Client: How can an antibody grip a surface where exposed hydrophobic side chains sit among both acids and arginines? That is the problem posed by this site on a DUF3052 family protein from Chloroflexota.

The target: MQDNRDVLEKLQFSPNSCVLVVGAPDSYLELLSAKHPDLQVSTTVPEGSSQFDAVQIFVRNRMDVLELSPGAPAVLKKHGILWFSFPRETSGRETDINNKEGWEPLLTAGWASTLHVDLDDLWTCLKFEYRHD

The starting Fv: VH: QVQLVQSGAEVKKPGASVKVSCKASGYTFTTHAIHWVRQAPGQGLEWMGYIIPIDGYTSYHQNFKDRVTMTRDTSISTAYMELSRLRSDDTAVYYCARFVVSLIDFGLEAIWGQGTTVTVSS VL: DIVMSQSPSSLSASVGDRVTITCKSSQSLNDYEGGPVRLAWYQQKPGKSPKLLIYWASNRASGVPDRFSGSGSGTDFTLTISSLQPEDFATYYCQQLLKGYTFGQGTKLEIK

Predicted starting complex, target first:
């Protein structure tokens, strides 16, 4: 069964959220701009302190996860939403991560994956939540 | 603060092996890959491979995969690169490095070790 | 392997000059069509380790002066130094980070 829900519903963004989107394809950013103009989308962190309602990071492989994961939590508001988008197994792209493997940098830092949704034909997403124990 | 400190210079004969160490400090060692790059005298930078310290995963450039072994010891925050069957054209400065490519300002920067000179001569 | 070719191999310029260094890759450095460009630029001074200047083709690394800028996509990339300073004497390298982490052969910049 294909998931045809709108991207905001899939990713649980509010329509007027302040979101950081890192490494995304231009087509995804264009989709967000066209369909959800009330989203406040940033692709870089401005100088000074910034905090976002959600952060979505596109990664190709384990190296991208390793390099990008330490800083992503630092710009999230308390209880903000963290997503990592990565190639679907059916995309034909070579990768060393999947829905279970390659996430050790986040897991070791106290994050756990809590939701897995397909974004489109090429990309799928894992939601991470910080465990305070 | 954040630094990578490498072992000292080595002189080797052809056919020997060399093992260079790279000790990390000022950050959590397991959260970043360690890359190895060499530079022969008067030549450019040549990427050799990387290791991911948390699980020991390695990826080697095809020119080195038959002769290089990259390892780490997480208890002392140290990565190692061993190159075997040395030839005179392996004479170079060997660097360890942490590459950082980020659109998010984490205070994380690319950090290079000071380099280890390996001389291979008959 | 993705081959990285820099030009020129060396150049001489005066303080205050605008300098451009080019880098060509054997294949596109975009992750995918419309994706991020996986190219970095480094500066290396004699006897020192390399220093990152530019990442993702055009983003200036922390602490790098505004006179350094990068541009390009696909296979053609440029590093520009808008007004040379005496401390810019160095060798400059491009690096692809798409598939492997290979470097260009370097461009030596000499200040007259």
């Amino acid at each position: 069964m294909q998931d045809n829900r709108d991207v905001l519903e899939k990713l649980q963004f509010s329509p007027n959220s302040c979101v950081l989107v890192v490494g995304a394809p231009d087509s995804y950013l264009e989709l967000l701009s066209a369909k959800h103009p009330d989203l406040q989308v940033s692709t870089t962190v401005p100088e000074g302190s910034s905090q976002f309602d959600a952060v979505q990071i596109f990664v190709r492989n384990r190296m991208d996860v390793l390099e990008l994961s330490p800083g992503a939590p630092a710009v999230l508001k308390k209880h903000g939403i963290l997503w990592f988008s990565f190639p679907r197994e059916t995309s034909g792209r070579e990768t060393d991560i999947n829905n279970k493997e390659g996430w050790e940098p986040l897991l070791t830092a106290g994050w756990a994956s809590t939701l897995h949704v397909d974004l489109d034909d090429l990309w799928t997403c894992l939601k991470f939540e910080y465990r305070h124990d | 603060q954040v630094q990578l400190v490498q072992s000292g210079a080595e002189v080797k004969k052809p056919g020997a092996s060399v093992k260079v160490s790279c000790k990390a400090s000022g950050y959590t060692f397991t959260t970043h890959a360690i890359h190895w790059v060499r530079q022969a005298p008067g030549q450019g930078l040549e990427w050799m491979g990387y290791i991911i310290p948390i699980d020991g995963y390695t990826s080697y450039h095809q020119n080195f995969k038959d002769r290089v072994t990259m390892t780490r010891d997480t208890s002392i925050s140290t990565a190692y690169m061993e190159l075997s069957r040395l030839r005179s054209d392996d004479t170079a400065v060997y660097y360890c490095a942490r590459f950082v490519v980020s659109l998010i300002d984490f205070g994380l920067e690319a950090i290079w070790g000071q380099g280890t000179t390996v001389t291979v001569s008959s | 392997d993705i081959v990285m070719s820099q030009s020129p191999s060396s150049l001489s310029a005066s303080v205050g000059d605008r300098v451009t260094i080019t880098c060509k890759s054997s294949q596109s450095l975009n992750d995918y069509e419309g994706g991020p460009v996986r190219l970095a630029w480094y500066q290396q001074k004699p006897g020192k380790s390399p220093k990152l200047l530019i990442y993702w083709a055009s983003n200036r690394a922390s602490g790098v002066p505004d006179r350094f800028s990068g541009s390009g996509s696909g296979t053609d990339f440029t590093l520009t130094i808008s007004s040379l300073q005496p401390e810019d004497f160095a060798t400059y390298y491009c690096q692809q980070l798409l598939k492997g982490y290979t470097f260009g052969q370097g461009t030596k910049l000499e200040i007259k």

Consultant: It has to cover the greasy groups while leaving the charges paired or solvated. Every structure and binding effect we discuss is computed, with none measured in a laboratory. HC and LC mark the antibody's heavy and light chains, and numbering runs sequentially along each chain.

Client: What does the first round, HC F106M, do?

Consultant: Predicted affinity is about the same, so the parent sequence, our running best, stays. In CDR-H3, HC Phe106 rests against target Gly71, whereas methionine finds no lasting partner. HC Val101 picks up target Glu67, which may offset the loss.

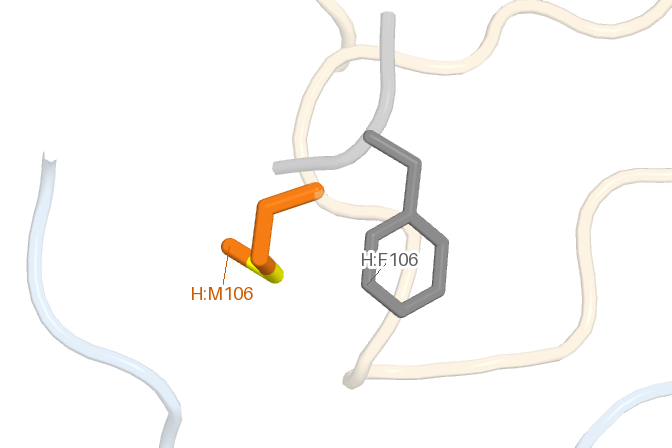
HC F106M, with the old binder overlaid on the new pose and no target residue near enough to draw; close-ups show old side chains gray, new ones orange and target residues blue. Each close-up shows one of several predicted models, with close polar atoms joined by dashes; the text follows the consensus of the predictions, so the two can differ.

Client: And LC E33P/W56E?

Consultant: That pair is predicted to bind better and becomes the parent sequence. In CDR-L1, LC Glu33 has no steady contact, but proline makes a backbone-to-backbone hydrogen bond with target Asp26, replacing one from LC Gly34. In CDR-L2, LC Trp56 lies against target Gly23, and glutamate gives that up. Proline may stiffen its loop usefully, though neither swap is tested alone.

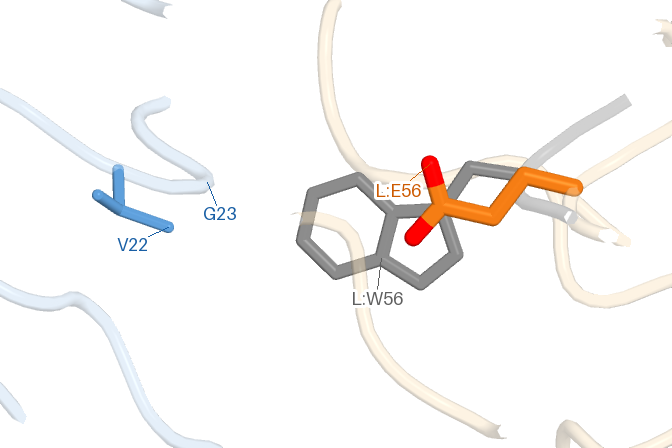
LC W56E beside target Val22 and Gly23.

Client: What about HC V101D with LC Y32F/Y101F?

Consultant: It comes out behind in the prediction and is dropped. HC Val101 touches target Glu67, while aspartate puts a negative charge near target Asp64. Without its hydroxyl, LC residue 32 loses the hydrogen bond to the target's Gly23 backbone. Either cost could outweigh the closer fit of LC Phe101 against target Met63.

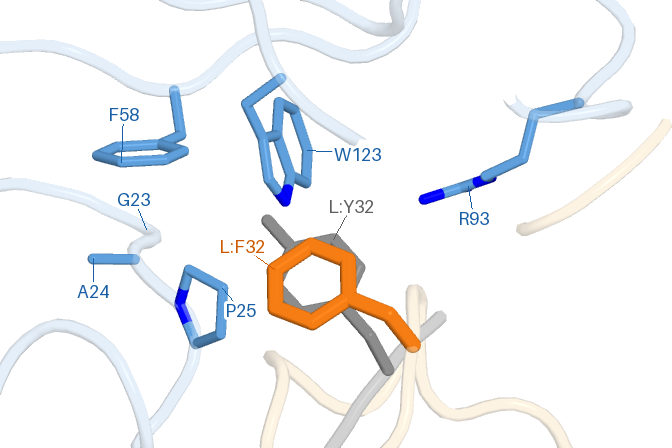
LC Y32F among target Gly23, Ala24, Pro25, Arg93 and Trp123.

Client: How does HC I104K fare?

Consultant: About level by the score, so isoleucine stays. HC Ile104 covers target Val22 and Leu68, and lysine holds neither. HC Phe106 gains contact with that valine, perhaps compensating.

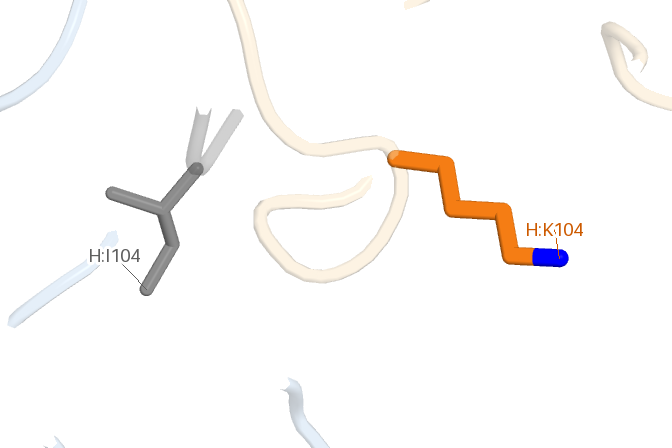
HC I104K, with the old binder overlaid on the new pose and no target residue in drawing range.

Client: And HC Y57A, in CDR-H2?

Consultant: Predicted affinity is lower, and the swap is discarded. The tyrosine lies against target Arg62 and Asp96 and hydrogen bonds to the latter. Alanine reaches neither, which probably explains the drop.

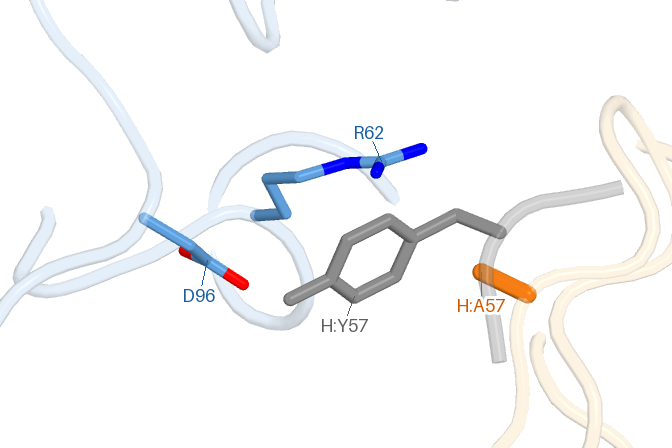
HC Y57A with target Arg62 and Asp96.

Client: What happens with HC I52F?

Consultant: It is inferior by the score, leaving the parent sequence unchanged. Isoleucine contacts target Arg62 and Leu66, and phenylalanine adds Met63. However, HC Tyr57 loses its hold on target Asp96, so the larger ring may unsettle its neighbours.

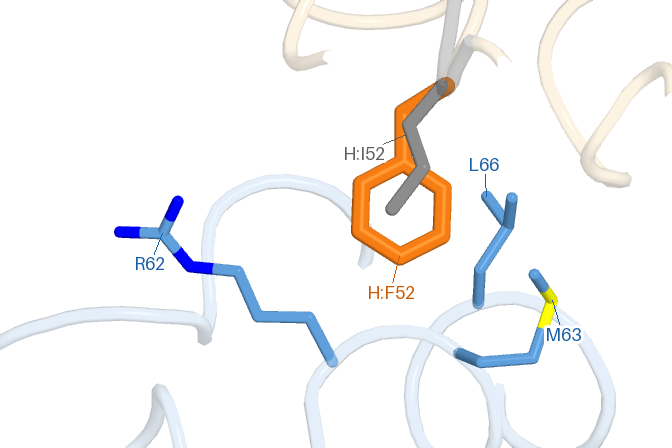
HC I52F with target Arg62, Met63 and Leu66.

Client: How about HC Y50W with LC R38N?

Consultant: The prediction is roughly a tie, and neither is kept. Both aromatics cover target Met63. LC Arg38 forms a salt bridge with target Asp64 but sits near the like charge of target Arg60; asparagine instead hydrogen bonds to that arginine. Losing an attraction and a repulsion together may even out.

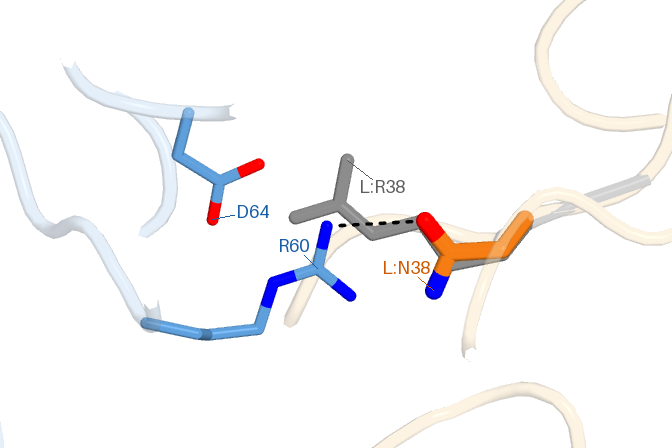
LC R38N with target Arg60 and Asp64.

Client: And HC Y50Q/Y57I with LC L97Y?

Consultant: This set is predicted to bind far worse and is dropped. HC Gln50 still meets target Met63, and LC Tyr97 gains a backbone hydrogen bond with target Arg60. But HC Ile57 only grazes target Arg62 and loses Asp96. That echoes the alanine swap, although the blame cannot be assigned to one change.

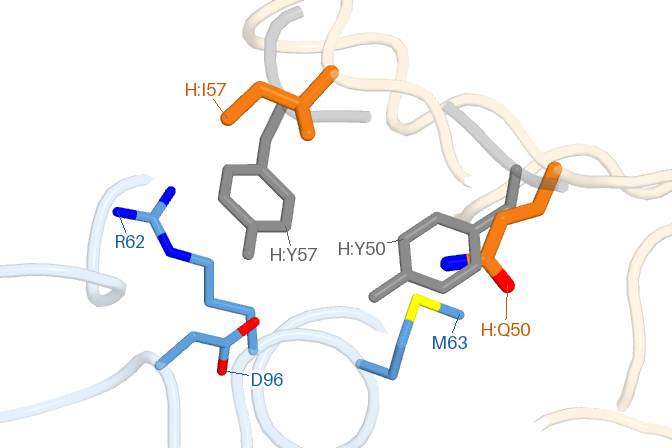
HC Y50Q/Y57I with target Arg62, Met63 and Asp96.

Client: What does HC L103D with LC L98I give?

Consultant: Little change in predicted affinity, so the parent sequence stands. HC Leu103 leans on target Val22, while aspartate merely brushes target Thr44. LC residue 98 keeps its backbone hydrogen bond with target Arg60, which seems to accept either side chain.

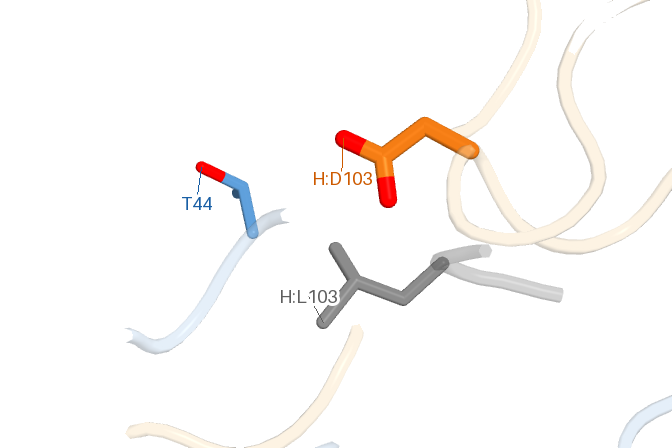
HC L103D near target Thr44, with the old binder overlaid on the new pose.

Client: And HC I52F/I54V/V101E?

Consultant: It comes out ahead in the prediction, and all three swaps enter the parent sequence. HC Phe52 again adds target Met63. The smaller HC Val54 keeps target Thr108 but releases Glu104 and Pro105. HC Glu101 retains target Glu67 and also reaches Met63. Meanwhile HC His32 and Ala33 gain contacts with target Glu67, and HC Asp55 loses its salt bridge to target Arg62. Since HC I52F alone falls behind, the gain appears to need one or both companions, perhaps to make room for the ring.

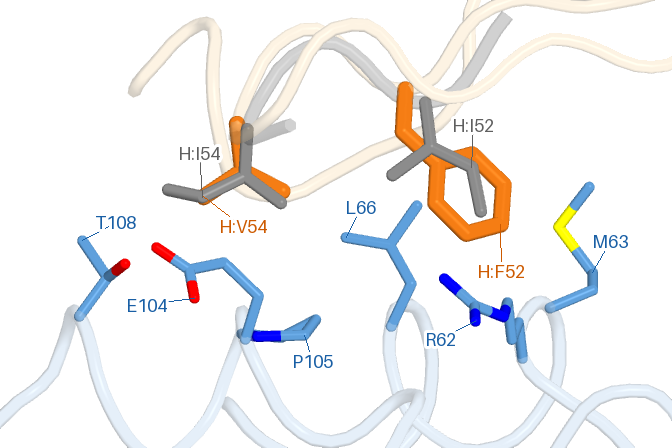
HC I52F/I54V with target Arg62, Met63, Leu66, Glu104, Pro105 and Thr108.

Client: What about HC T30V, in CDR-H1?

Consultant: Predicted affinity is far lower, so threonine stays. Both residues scarcely reach target Leu66, so direct contacts do not explain it. The cause may be indirect: HC His32 loses packing against target Glu67, and HC Tyr57 its hydrogen bond to target Asp96.

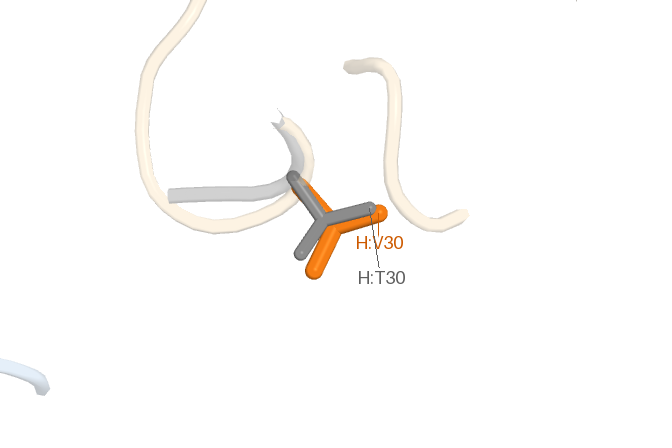
HC T30V, with no target residue close enough to show.

Client: And its neighbour, HC T31N?

Consultant: That swap is superior by the score and joins the parent sequence. Threonine and asparagine both sit against target Pro70, so the contacts leave the gain unexplained.

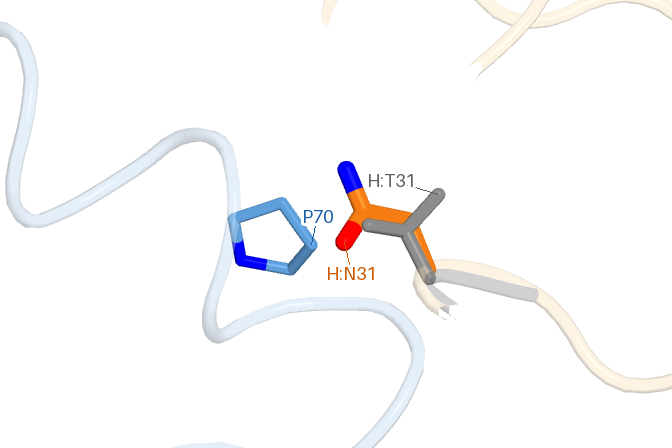
HC T31N beside target Pro70.

Client: How does HC H32N with LC D31E do?

Consultant: It is predicted to bind worse and is set aside. Like the aspartate, LC Glu31 touches target Arg60 and pairs with Arg93. HC Asn32 preserves histidine's hydrogen bond to target Glu67 but not its packing. The missing ring is a plausible cause, though the longer acid could contribute.

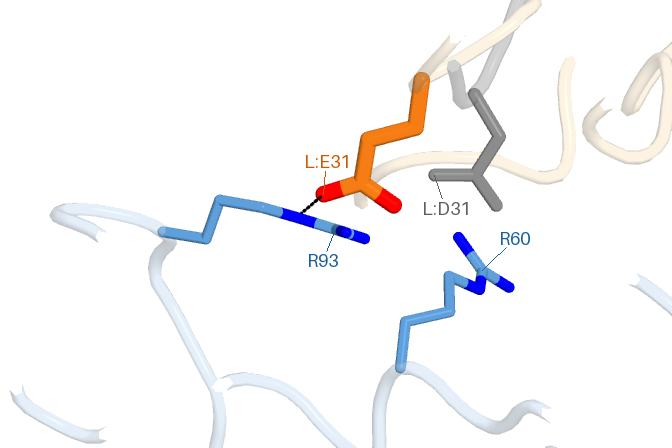
LC D31E with target Arg60 and Arg93.

Client: And HC H32N/I104K with LC D31E?

Consultant: It comes out far behind in the prediction and is not kept. No reliable binding arrangement emerges, so the fate of the old contacts is unknown. Only HC I104K separates this from the previous round, suggesting that a swap tolerated in one background can be costly in another.

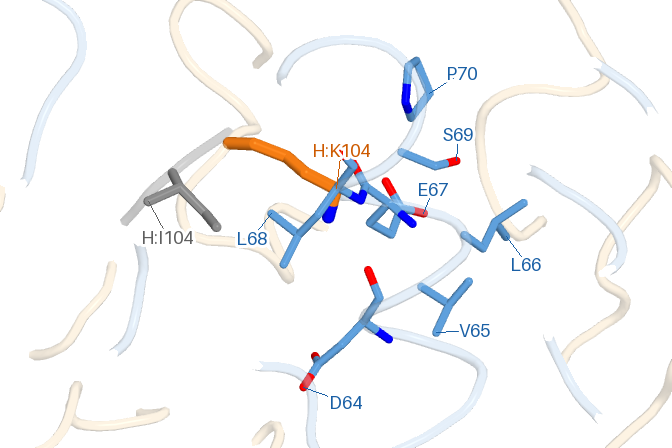
HC I104K, with the variant overlaid on the earlier design's pose beside target Asp64 through Pro70.

Client: What about HC H32P/I104L?

Consultant: By the score it is far inferior, and the parent sequence holds. HC Pro32 lets go of target Glu67, HC Leu104 loses target Val22 and Leu68, and the antibody shifts position. Proline lacks histidine's hydrogen-bonding groups and may distort the loop, but leucine's different shape could also matter.

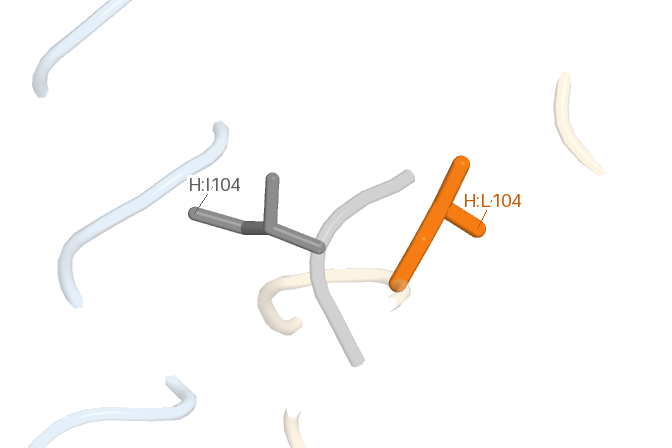
HC I104L, with the old binder overlaid on the new pose and no target residue near enough to draw.

Client: And HC Y50F?

Consultant: Predicted affinity hardly moves, so tyrosine remains. Either ring covers target Met63, suggesting that the hydroxyl adds little.

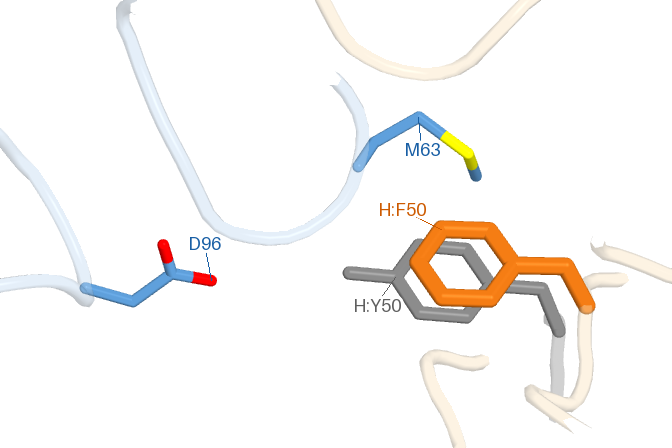
HC Y50F with target Met63 and Asp96.

Client: Which design is best overall?

Consultant: The one carrying HC T31N/I52F/I54V/V101E and LC E33P/W56E. It is predicted to bind far better than the start, with a confidently modelled interface.

Its sequence: VH: QVQLVQSGAEVKKPGASVKVSCKASGYTFTNHAIHWVRQAPGQGLEWMGYIFPVDGYTSYHQNFKDRVTMTRDTSISTAYMELSRLRSDDTAVYYCARFVESLIDFGLEAIWGQGTTVTVSS VL: DIVMSQSPSSLSASVGDRVTITCKSSQSLNDYPGGPVRLAWYQQKPGKSPKLLIYEASNRASGVPDRFSGSGSGTDFTLTISSLQPEDFATYYCQQLLKGYTFGQGTKLEIK

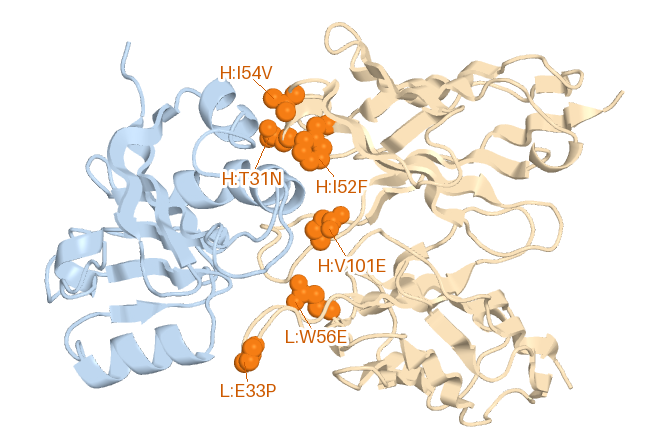
The final complex, with the target pale blue, the binder pale orange and side chains that differ from the start as orange spheres.

Client: So what does this target want from a binder?

Consultant: The predictions favor aromatic cover over target Arg62, Met63 and Leu66. That means tyrosine at HC 57, a ring at HC 50, where several serve, and HC Phe52 when accompanied by Val54 and Glu101. In CDR-H1 they favor HC Thr30, Asn31 against target Pro70, and His32 both packing and hydrogen bonding with target Glu67. Hydrophobic HC Ile104 and Phe106 cover the patch around target Val22, Leu68 and Gly71, though each tolerates a lone swap in an earlier background.

On the light chain, the favored design has LC Tyr32 and Pro33 hydrogen bonding to the target backbone at Gly23 and Asp26. LC Asp31, Arg38 and Lys99 supply opposite charges for target Arg93, Asp64 and Glu94, respectively.

The predictions argue against replacing HC Tyr57 with an aliphatic residue, or HC Thr30 with valine. From combined swaps, and so less certainly, they also discourage replacing HC His32, removing the LC Tyr32 hydroxyl or putting aspartate at HC 101 near target Asp64.